# Tuning an antibody Fv against a Pseudoalteromonas DUF6916 protein

The target is a DUF6916 domain-containing protein from Pseudoalteromonas: MEKFNYDNLLGIVGSKAKVSAEQGGTELTIDAVERTSLHGNQWDAFCVVMKGSEDCPLMQGTYTLKHDAFDSVELLISPNSSTEYEIHVSRKIAN

The starting Fv, with each chain numbered sequentially: VH: QVQLVQSGAEVKKPGSSVKVSCKAFGGSINDFAISWVRQAPGQGLEWMGRIIPARGTTNYAQKFQGRVTLIADKSTNTAYMELSSLRSEDTAVYYCAGLRNTLPLLIIYIWGQGTMVTVSS VL: DIQMTQSPSSLSASVGDRVTITCRASQGIEFSLAWYQQKPEKAPKSLIYAADFLLSGVPSRFSGSGSGTDFTLTISSLQPEDFATYYCQQYDSFPRTFGGGTKVEIK

The two are predicted to dock like this:
Amino acid sequence: MEKFNYDNLLGIVGSKAKVSAEQGGTELTIDAVERTSLHGNQWDAFCVVMKGSEDCPLMQGTYTLKHDAFDSVELLISPNSSTEYEIHVSRKIAN
Amino acid sequence: QVQLVQSGAEVKKPGSSVKVSCKAFGGSINDFAISWVRQAPGQGLEWMGRIIPARGTTNYAQKFQGRVTLIADKSTNTAYMELSSLRSEDTAVYYCAGLRNTLPLLIIYIWGQGTMVTVSS
Amino acid sequence: DIQMTQSPSSLSASVGDRVTITCRASQGIEFSLAWYQQKPEKAPKSLIYAADFLLSGVPSRFSGSGSGTDFTLTISSLQPEDFATYYCQQYDSFPRTFGGGTKVEIK
């Protein structure tokens, strides 16, 4: 069961997730979860907006995210700024 | 390998100002968030403030607001902490500390060696 | 300001002992907590970030745990070079604040 989904994430907006790569870790706050224009009958699609510290900006990359609500997932994180990031998810809906 | 090297010890009179330098070697000061922390003799650590040199943004502890100024000079690769209206209770070792995220996600957090500032008549 | 309370303020232990130091925040900080080691007459050294992430070069006998308001630093097998004072620090909000420190002495 995929736990990194729209409803689960919406329920934890405002909480922090741990973000790690092979040699270190930091944290990001889940700021918003929004349906994207791709979302519909064929695609389950959403965007997660996350906020981080100005002190430790992340570069674009694939990271492991952890939170009790979704356990662990590897995702591409794309910075919008030194403190704001987006994760885009699109999953084909089985019919 | 990045290092932060601070200026030497200073003896100051009450009412004067001190400016402590923190120079980066082996990397750019612009890659760091620079915090300033002091430690009075026999006491714990006290956070004073932080500067992001690349952006010029600062945050000061309210206790020091109006007396502390944090500066970064990109041309000399040096951060500065200036503390004005010195009092005897400002006698402490002053540290700079640099926090940087590198690729891949690797947190680097390094400290300068400290600068003793003694305020006495 | 978020107050950080460390306990104990000091302890003595033998080489090889398991040592636990606690840190309590006056309000929830989730896991925005760091641990530092300071030896006499030396600058602090950063040990742990995000409550449990060990920084590069820190011996694996050090570990951190906790979230919310209650945190621990554990040294699984105390070594002679671990004689130091340990500080926690929250970075959830400004101003950043330190705990009062825990001095670890080797018997």

Every structure and binding effect described here is computed, not measured.

## The heavy-chain loops and CDR-L2

Round 1 mutates heavy leucine 105 to valine and light aspartate 52 to tryptophan. The leucine sits in a target pocket that includes Val19, Leu58 and Tyr63, and the aspartate forms a salt bridge with target Lys18. The variant's predicted grip on the target loosens. No reliable pose emerges, so the cause could be an underfilled pocket, the lost charge pair or both.

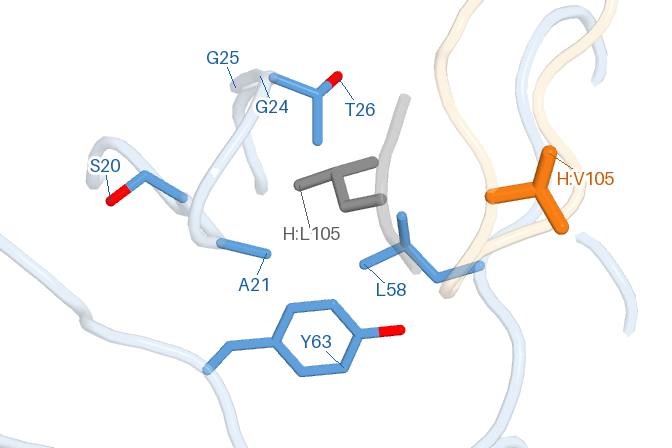
Heavy leucine 105 (gray) to valine (orange), laid onto the parent's pose, with target residues including Ser20, Leu58 and Tyr63 in blue. In every panel, a dashed line is a polar contact in that particular model; the text counts only contacts that most of the models share.

Round 2 changes heavy asparagine 101 to leucine. The asparagine rests against target Cys56 and hydrogen-bonds to the backbone of target Pro57. The expected effect on affinity is detrimental. The variant cannot be placed with confidence, but leucine is similar in size and has no polar group, which suggests that the hydrogen bond matters.

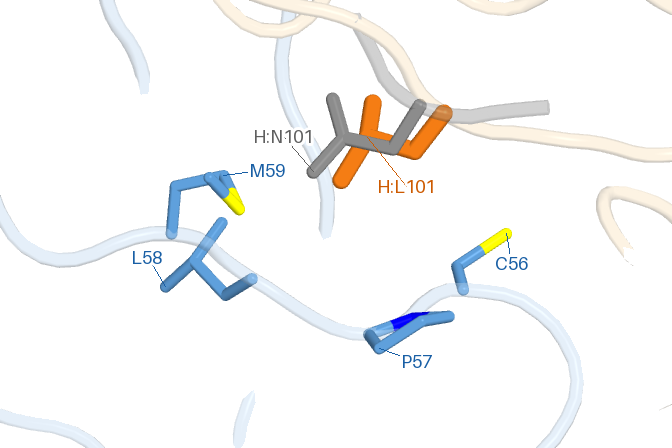
Heavy asparagine 101 to leucine, beside target Cys56 through Met59.

Round 3 takes heavy arginine 50 to glutamine. The arginine makes salt bridges with target Glu54 and Asp55. The sequence containing glutamine is predicted to bind more loosely. Its pose is uncertain, though a shorter, neutral side chain is probably a poorer partner for this acidic loop.

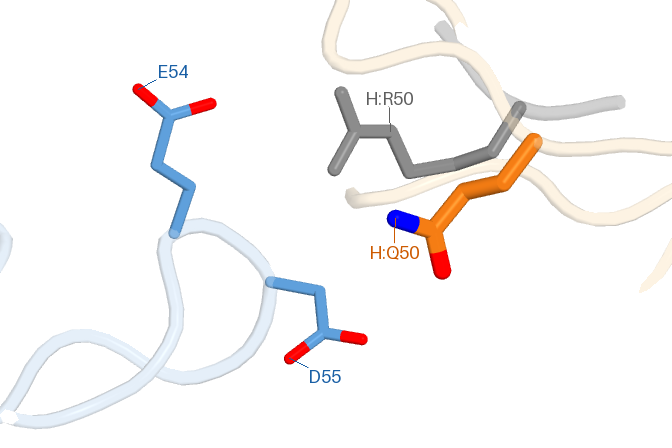
Heavy arginine 50 to glutamine, with target Glu54 and Asp55.

Round 4 mutates light alanine 50 to leucine. The alanine's only contact is a hydrogen bond from its backbone to target Lys18. Set against the parent sequence, the variant's predicted affinity comes out far ahead, and the mutation is carried forward. Leucine keeps that bond and also lies against target Gly25, Thr26 and Glu27, while light Phe53 gains contact with target Gly24. The larger side chain likely fills space over the target strand that alanine leaves empty.

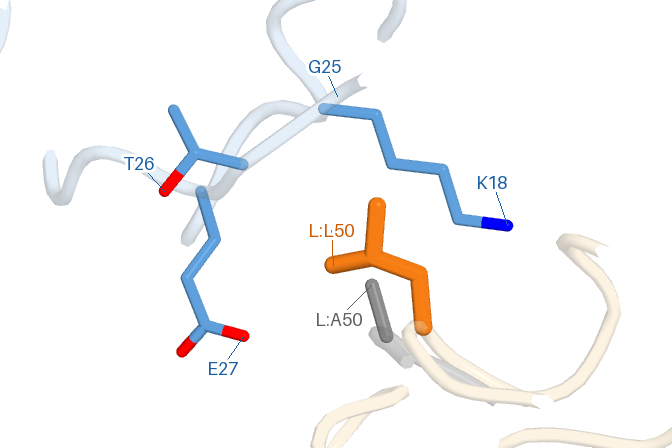
Light alanine 50 to leucine, with target Lys18, Gly25, Thr26 and Glu27.

## Along the target's strands

Round 5 combines heavy asparagine 101 to proline with light tyrosine 49 to phenylalanine. Both old residues hydrogen-bond to the target backbone, the asparagine at Pro57 and the framework tyrosine at Gly25. Modelled against the target, the variant shows a loss in affinity. Proline retains only the contact with target Cys56, and phenylalanine makes no lasting contact. Each mutation removes a hydrogen-bond donor, so either could be responsible.

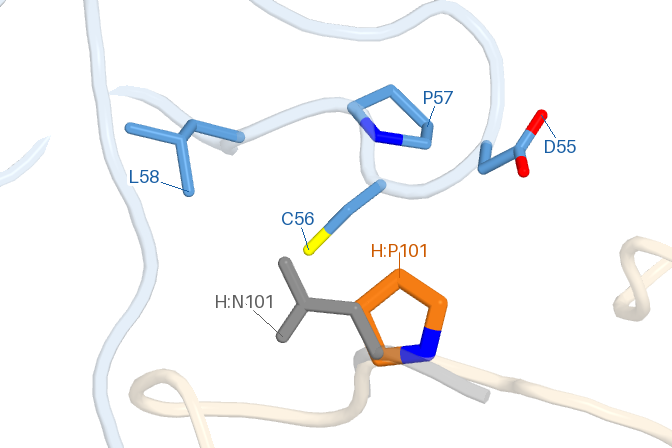
Heavy asparagine 101 to proline, beside target Asp55 through Leu58.

Round 6 changes light glutamate 30 to glutamine. The glutamate touches target Ser15 and Lys16 and hydrogen-bonds to the latter's backbone. The computed affinity conferred by glutamine about equals that of the parent sequence, which stays in place. All those contacts survive, suggesting that they do not need a negative charge.

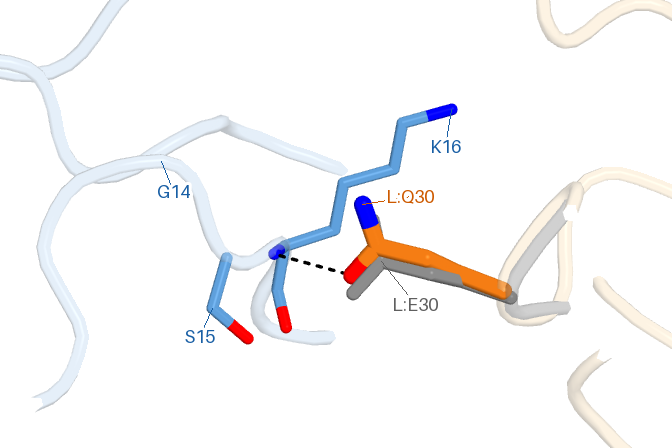
Light glutamate 30 to glutamine, with target Gly14, Ser15 and Lys16.

Round 7 mutates heavy isoleucine 107 to asparagine. The isoleucine only grazes target Gly25 and Cys56. The predicted grip neither tightens nor loosens appreciably, and isoleucine stays. Asparagine adds a hydrogen bond to the target Gly25 backbone, but other contacts reshuffle: heavy Leu103 reaches target Tyr63, while heavy Leu105 leaves target Ser20 and Ala21. The gains and losses may cancel.

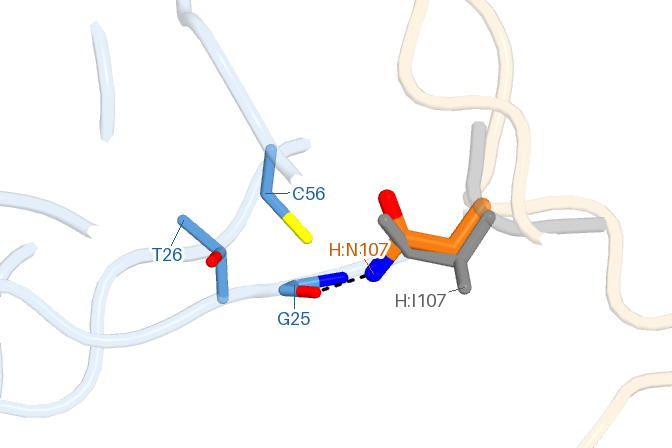
Heavy isoleucine 107 to asparagine, near target Gly25, Thr26 and Cys56.

Round 8 pairs light phenylalanine 31 to tyrosine with light leucine 50 to alanine. The phenylalanine covers target Lys16, Ala17, Lys18 and Glu27, and the leucine covers target Gly25 through Glu27. The expected effect on affinity is strongly detrimental, and there is no dependable pose. Undoing round 4 could account for this by itself, so we learn little about the tyrosine.

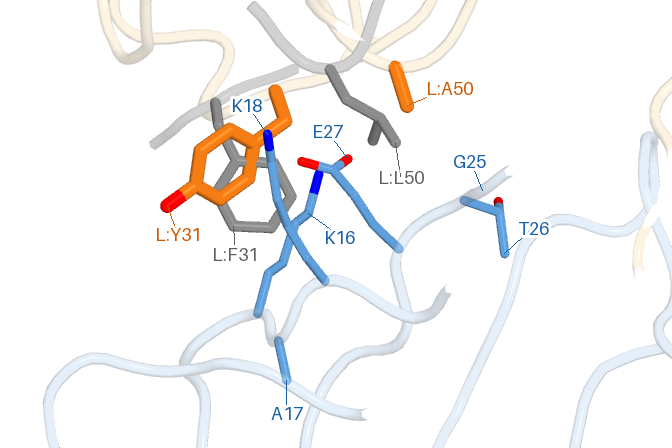
Light phenylalanine 31 to tyrosine and light leucine 50 to alanine, with target Lys16 through Lys18 and Gly25 through Glu27.

Round 9 takes light phenylalanine 53 to tyrosine, where the ring leans on target Gly24. The sequence containing tyrosine is predicted to bind about as tightly as before and is not kept. It preserves the contact and adds a hydrogen bond to that glycine's backbone. Such a bond may do little more than replace one with water.

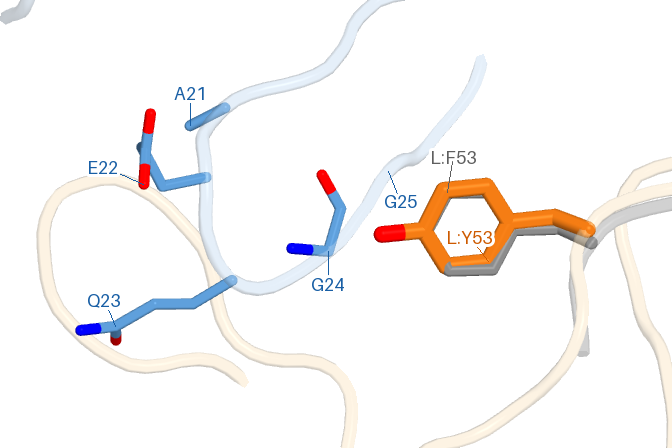
Light phenylalanine 53 to tyrosine, beside target Ala21 through Gly25.

## CDR-H3 and the light-chain loops

Round 10 combines heavy threonine 102 to arginine with light glutamate 30 to glutamine. The threonine has no consistent target contact, and the glutamate meets target Ser15 and Lys16. Set against the parent sequence, the predicted affinity comes out ahead, and both mutations carry forward.

Arginine lies along target Pro57 and Met59, while glutamine keeps the glutamate's contacts. CDR-H3 also resettles: heavy Asn101 moves its hydrogen bond from the backbone of target Pro57 to that of Gly25, heavy Leu103 reaches target Val19, and heavy Leu105 leaves target Ser20 and Ala21. Since glutamine alone is neutral in round 6, the arginine probably drives the gain, though the two could cooperate.

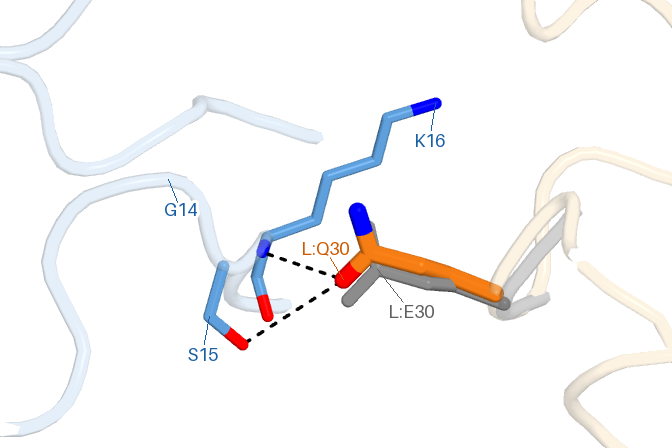
Light glutamate 30 to glutamine in round 10, beside target Gly14, Ser15 and Lys16.

Round 11 mutates heavy proline 104 to tryptophan and light phenylalanine 31 to histidine. The proline touches target Met59, and the phenylalanine spans target Lys16 through Lys18 plus Glu27. Modelled against the target, the variant shows a large loss in affinity.

Tryptophan spreads over target Pro57 through Met59, but the backbone-to-backbone hydrogen bond between heavy Leu103 and target Met59 disappears. Histidine hydrogen-bonds to target Glu27 while giving up target Lys16 and Ala17. Losing proline's restraint on the loop, phenylalanine's broad nonpolar face, or both may outweigh the new contacts.

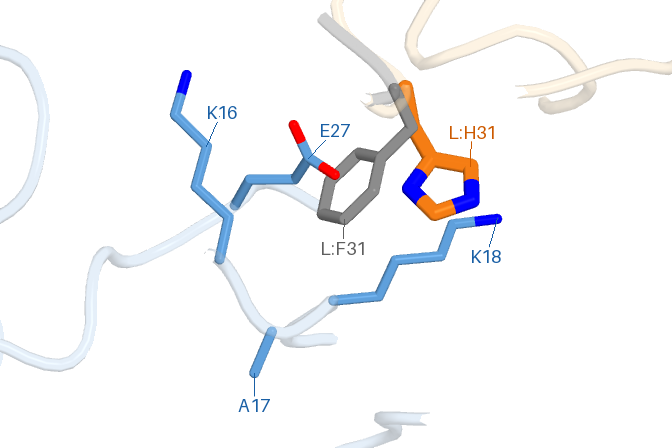
Light phenylalanine 31 to histidine, with target Lys16, Ala17, Lys18 and Glu27.

Round 12 changes light phenylalanine 53 to arginine and light aspartate 92 to serine. The ring touches target Gly24, and the aspartate forms a salt bridge with target Lys16. The computed affinity conferred by the pair trails far behind that of the parent sequence. Arginine hydrogen-bonds to target Ser20 and Gly24 but brings a positive charge close to target Lys18. Serine reduces the salt bridge to a hydrogen bond. Both plausibly worsen the charge match with these lysines, in unknown shares.

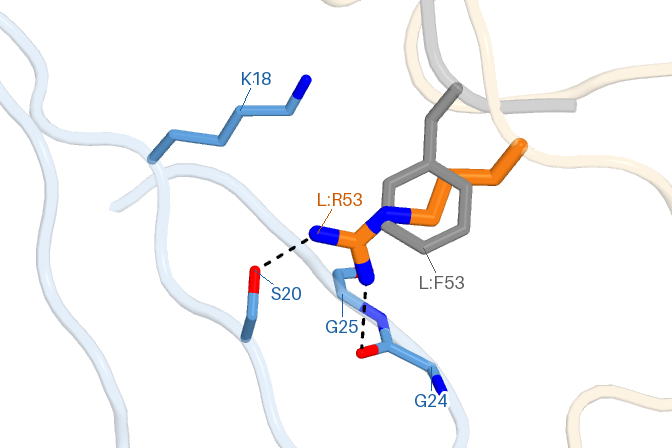
Light phenylalanine 53 to arginine, with target Lys18, Ser20, Gly24 and Gly25.

Round 13 mutates heavy leucine 106 to arginine and light phenylalanine 53 to glutamate. The old residues rest on target Gln23 and Gly24, respectively. The predicted grip tightens, and this variant becomes the parent sequence. The contacts do not explain why: arginine just brushes target Gln23, and glutamate has no stable partner. Longer-range attraction between glutamate and target Lys18 is possible, but neither mutation is tested alone.

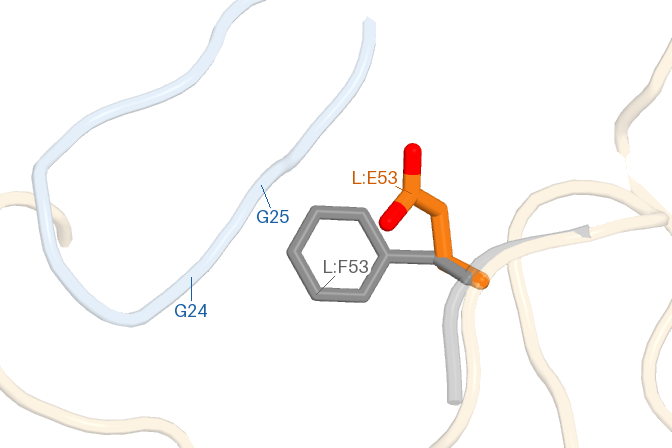
Light phenylalanine 53 to glutamate, near target Gly24 and Gly25.

## The target loop from Glu54 to Met59

Round 14 pairs heavy leucine 103 to asparagine with light arginine 96 to glycine. By now this leucine fills the target pocket around Val19, Leu58 and Tyr63 that heavy Leu105 occupies in the starting design. The arginine makes a salt bridge with target Asp55. The expected effect on affinity is severely detrimental. The pose shifts, asparagine touches only target Met59, and glycine holds no lasting contact. Removing a hydrophobic anchor and a charge pair together likely unseats the Fv.

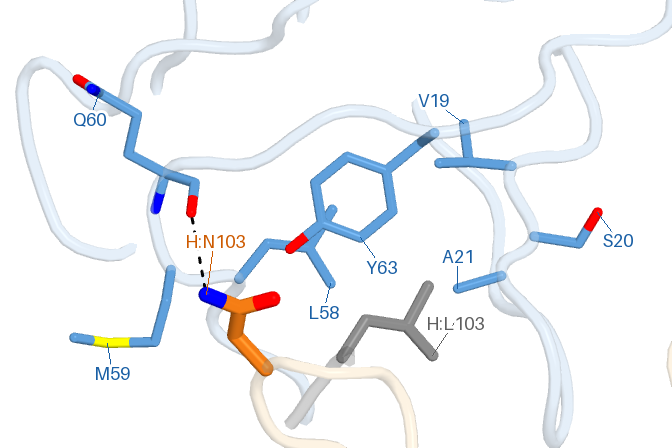
Heavy leucine 103 to asparagine, with target residues including Val19, Leu58, Met59 and Tyr63.

Round 15 changes heavy leucine 105 to tryptophan. The leucine now touches only target Met59. The sequence containing tryptophan is predicted to bind with essentially unchanged tightness, so leucine stays. Tryptophan meets the same methionine and nothing more, suggesting room for extra bulk but no use for it.

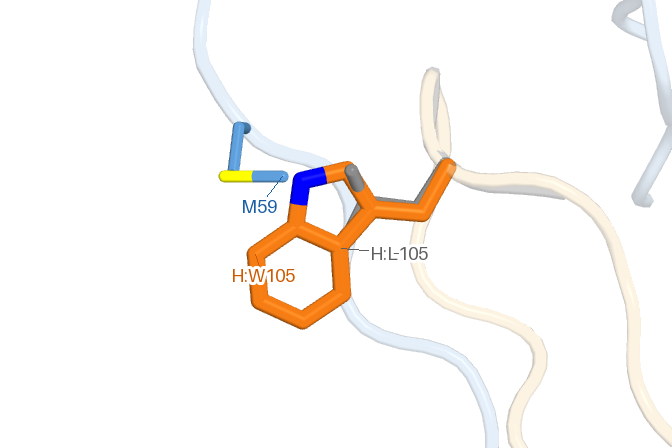
Heavy leucine 105 to tryptophan, beside target Met59.

Round 16 takes heavy alanine 33 to lysine, where the methyl group sits against target Asp55. Set against the parent sequence, the predicted affinity comes out far behind. Lysine does form a salt bridge with that aspartate, but heavy Arg50 stops packing against it, and heavy Leu105 loses target Met59. With heavy Arg50 and light Arg96 already serving this acid, another long cation probably brings crowding and repulsion.

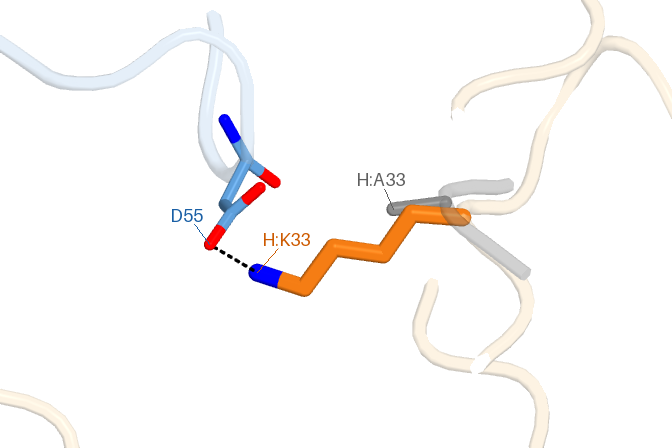
Heavy alanine 33 to lysine, with target Asp55.

Round 17 mutates heavy arginine 102 to lysine. In the parent sequence, the arginine lies against target Pro57. Modelled against the target, the variant shows no real change in affinity, and arginine stays. Lysine touches target Pro57 and Met59, so either long, basic side chain seems to serve.

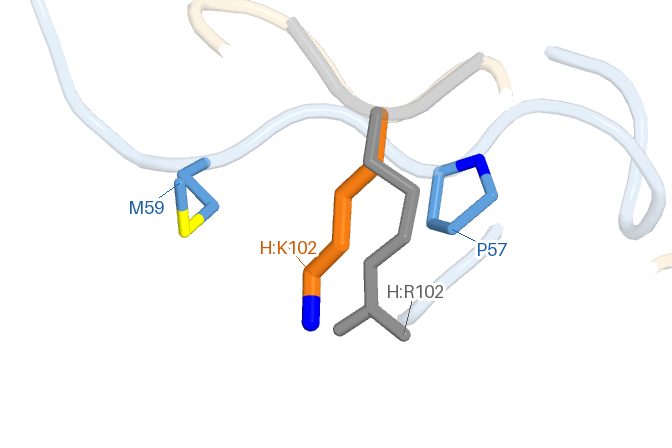
Heavy arginine 102 to lysine, with target Pro57 and Met59.

## The whole interface

The best design comes from round 13 and is predicted to bind far better than the start. Its new residues are heavy Arg102 and Arg106 and light Gln30, Leu50 and Glu53.

Its sequence: VH: QVQLVQSGAEVKKPGSSVKVSCKAFGGSINDFAISWVRQAPGQGLEWMGRIIPARGTTNYAQKFQGRVTLIADKSTNTAYMELSSLRSEDTAVYYCAGLRNRLPLRIIYIWGQGTMVTVSS VL: DIQMTQSPSSLSASVGDRVTITCRASQGIQFSLAWYQQKPEKAPKSLIYLADELLSGVPSRFSGSGSGTDFTLTISSLQPEDFATYYCQQYDSFPRTFGGGTKVEIK

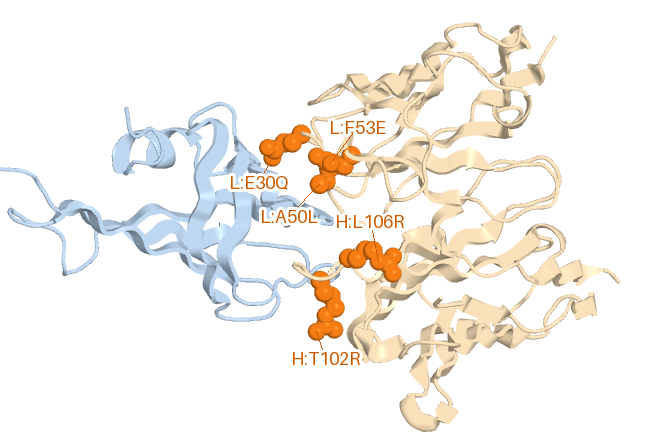
The final complex, with the target pale blue, the Fv pale orange and the side chains that differ from the start as orange spheres.

Over the target strands, the predictions favor nonpolar cover from light Leu50, the clearest single gain, and probably light Phe31. They also favor keeping light Asp52 and Asp92 opposite target Lys18 and Lys16, and avoiding positive charge at light position 53, though that evidence comes from paired mutations.

In CDR-H3, they favor a leucine in the target's Val19, Leu58 and Tyr63 pocket, supplied here by heavy Leu103. Around it, the preferred pattern is a hydrogen-bonding heavy Asn101, a long basic residue at heavy position 102 and probably a rigid heavy Pro104.

At target Glu54 and Asp55, the favored design keeps heavy Arg50, heavy Arg55 and light Arg96, with a small residue at heavy position 33. The predictions argue against neutralizing heavy Arg50, squeezing another cation in beside it, or counting on an extra hydrogen bond or more bulk alone to improve affinity.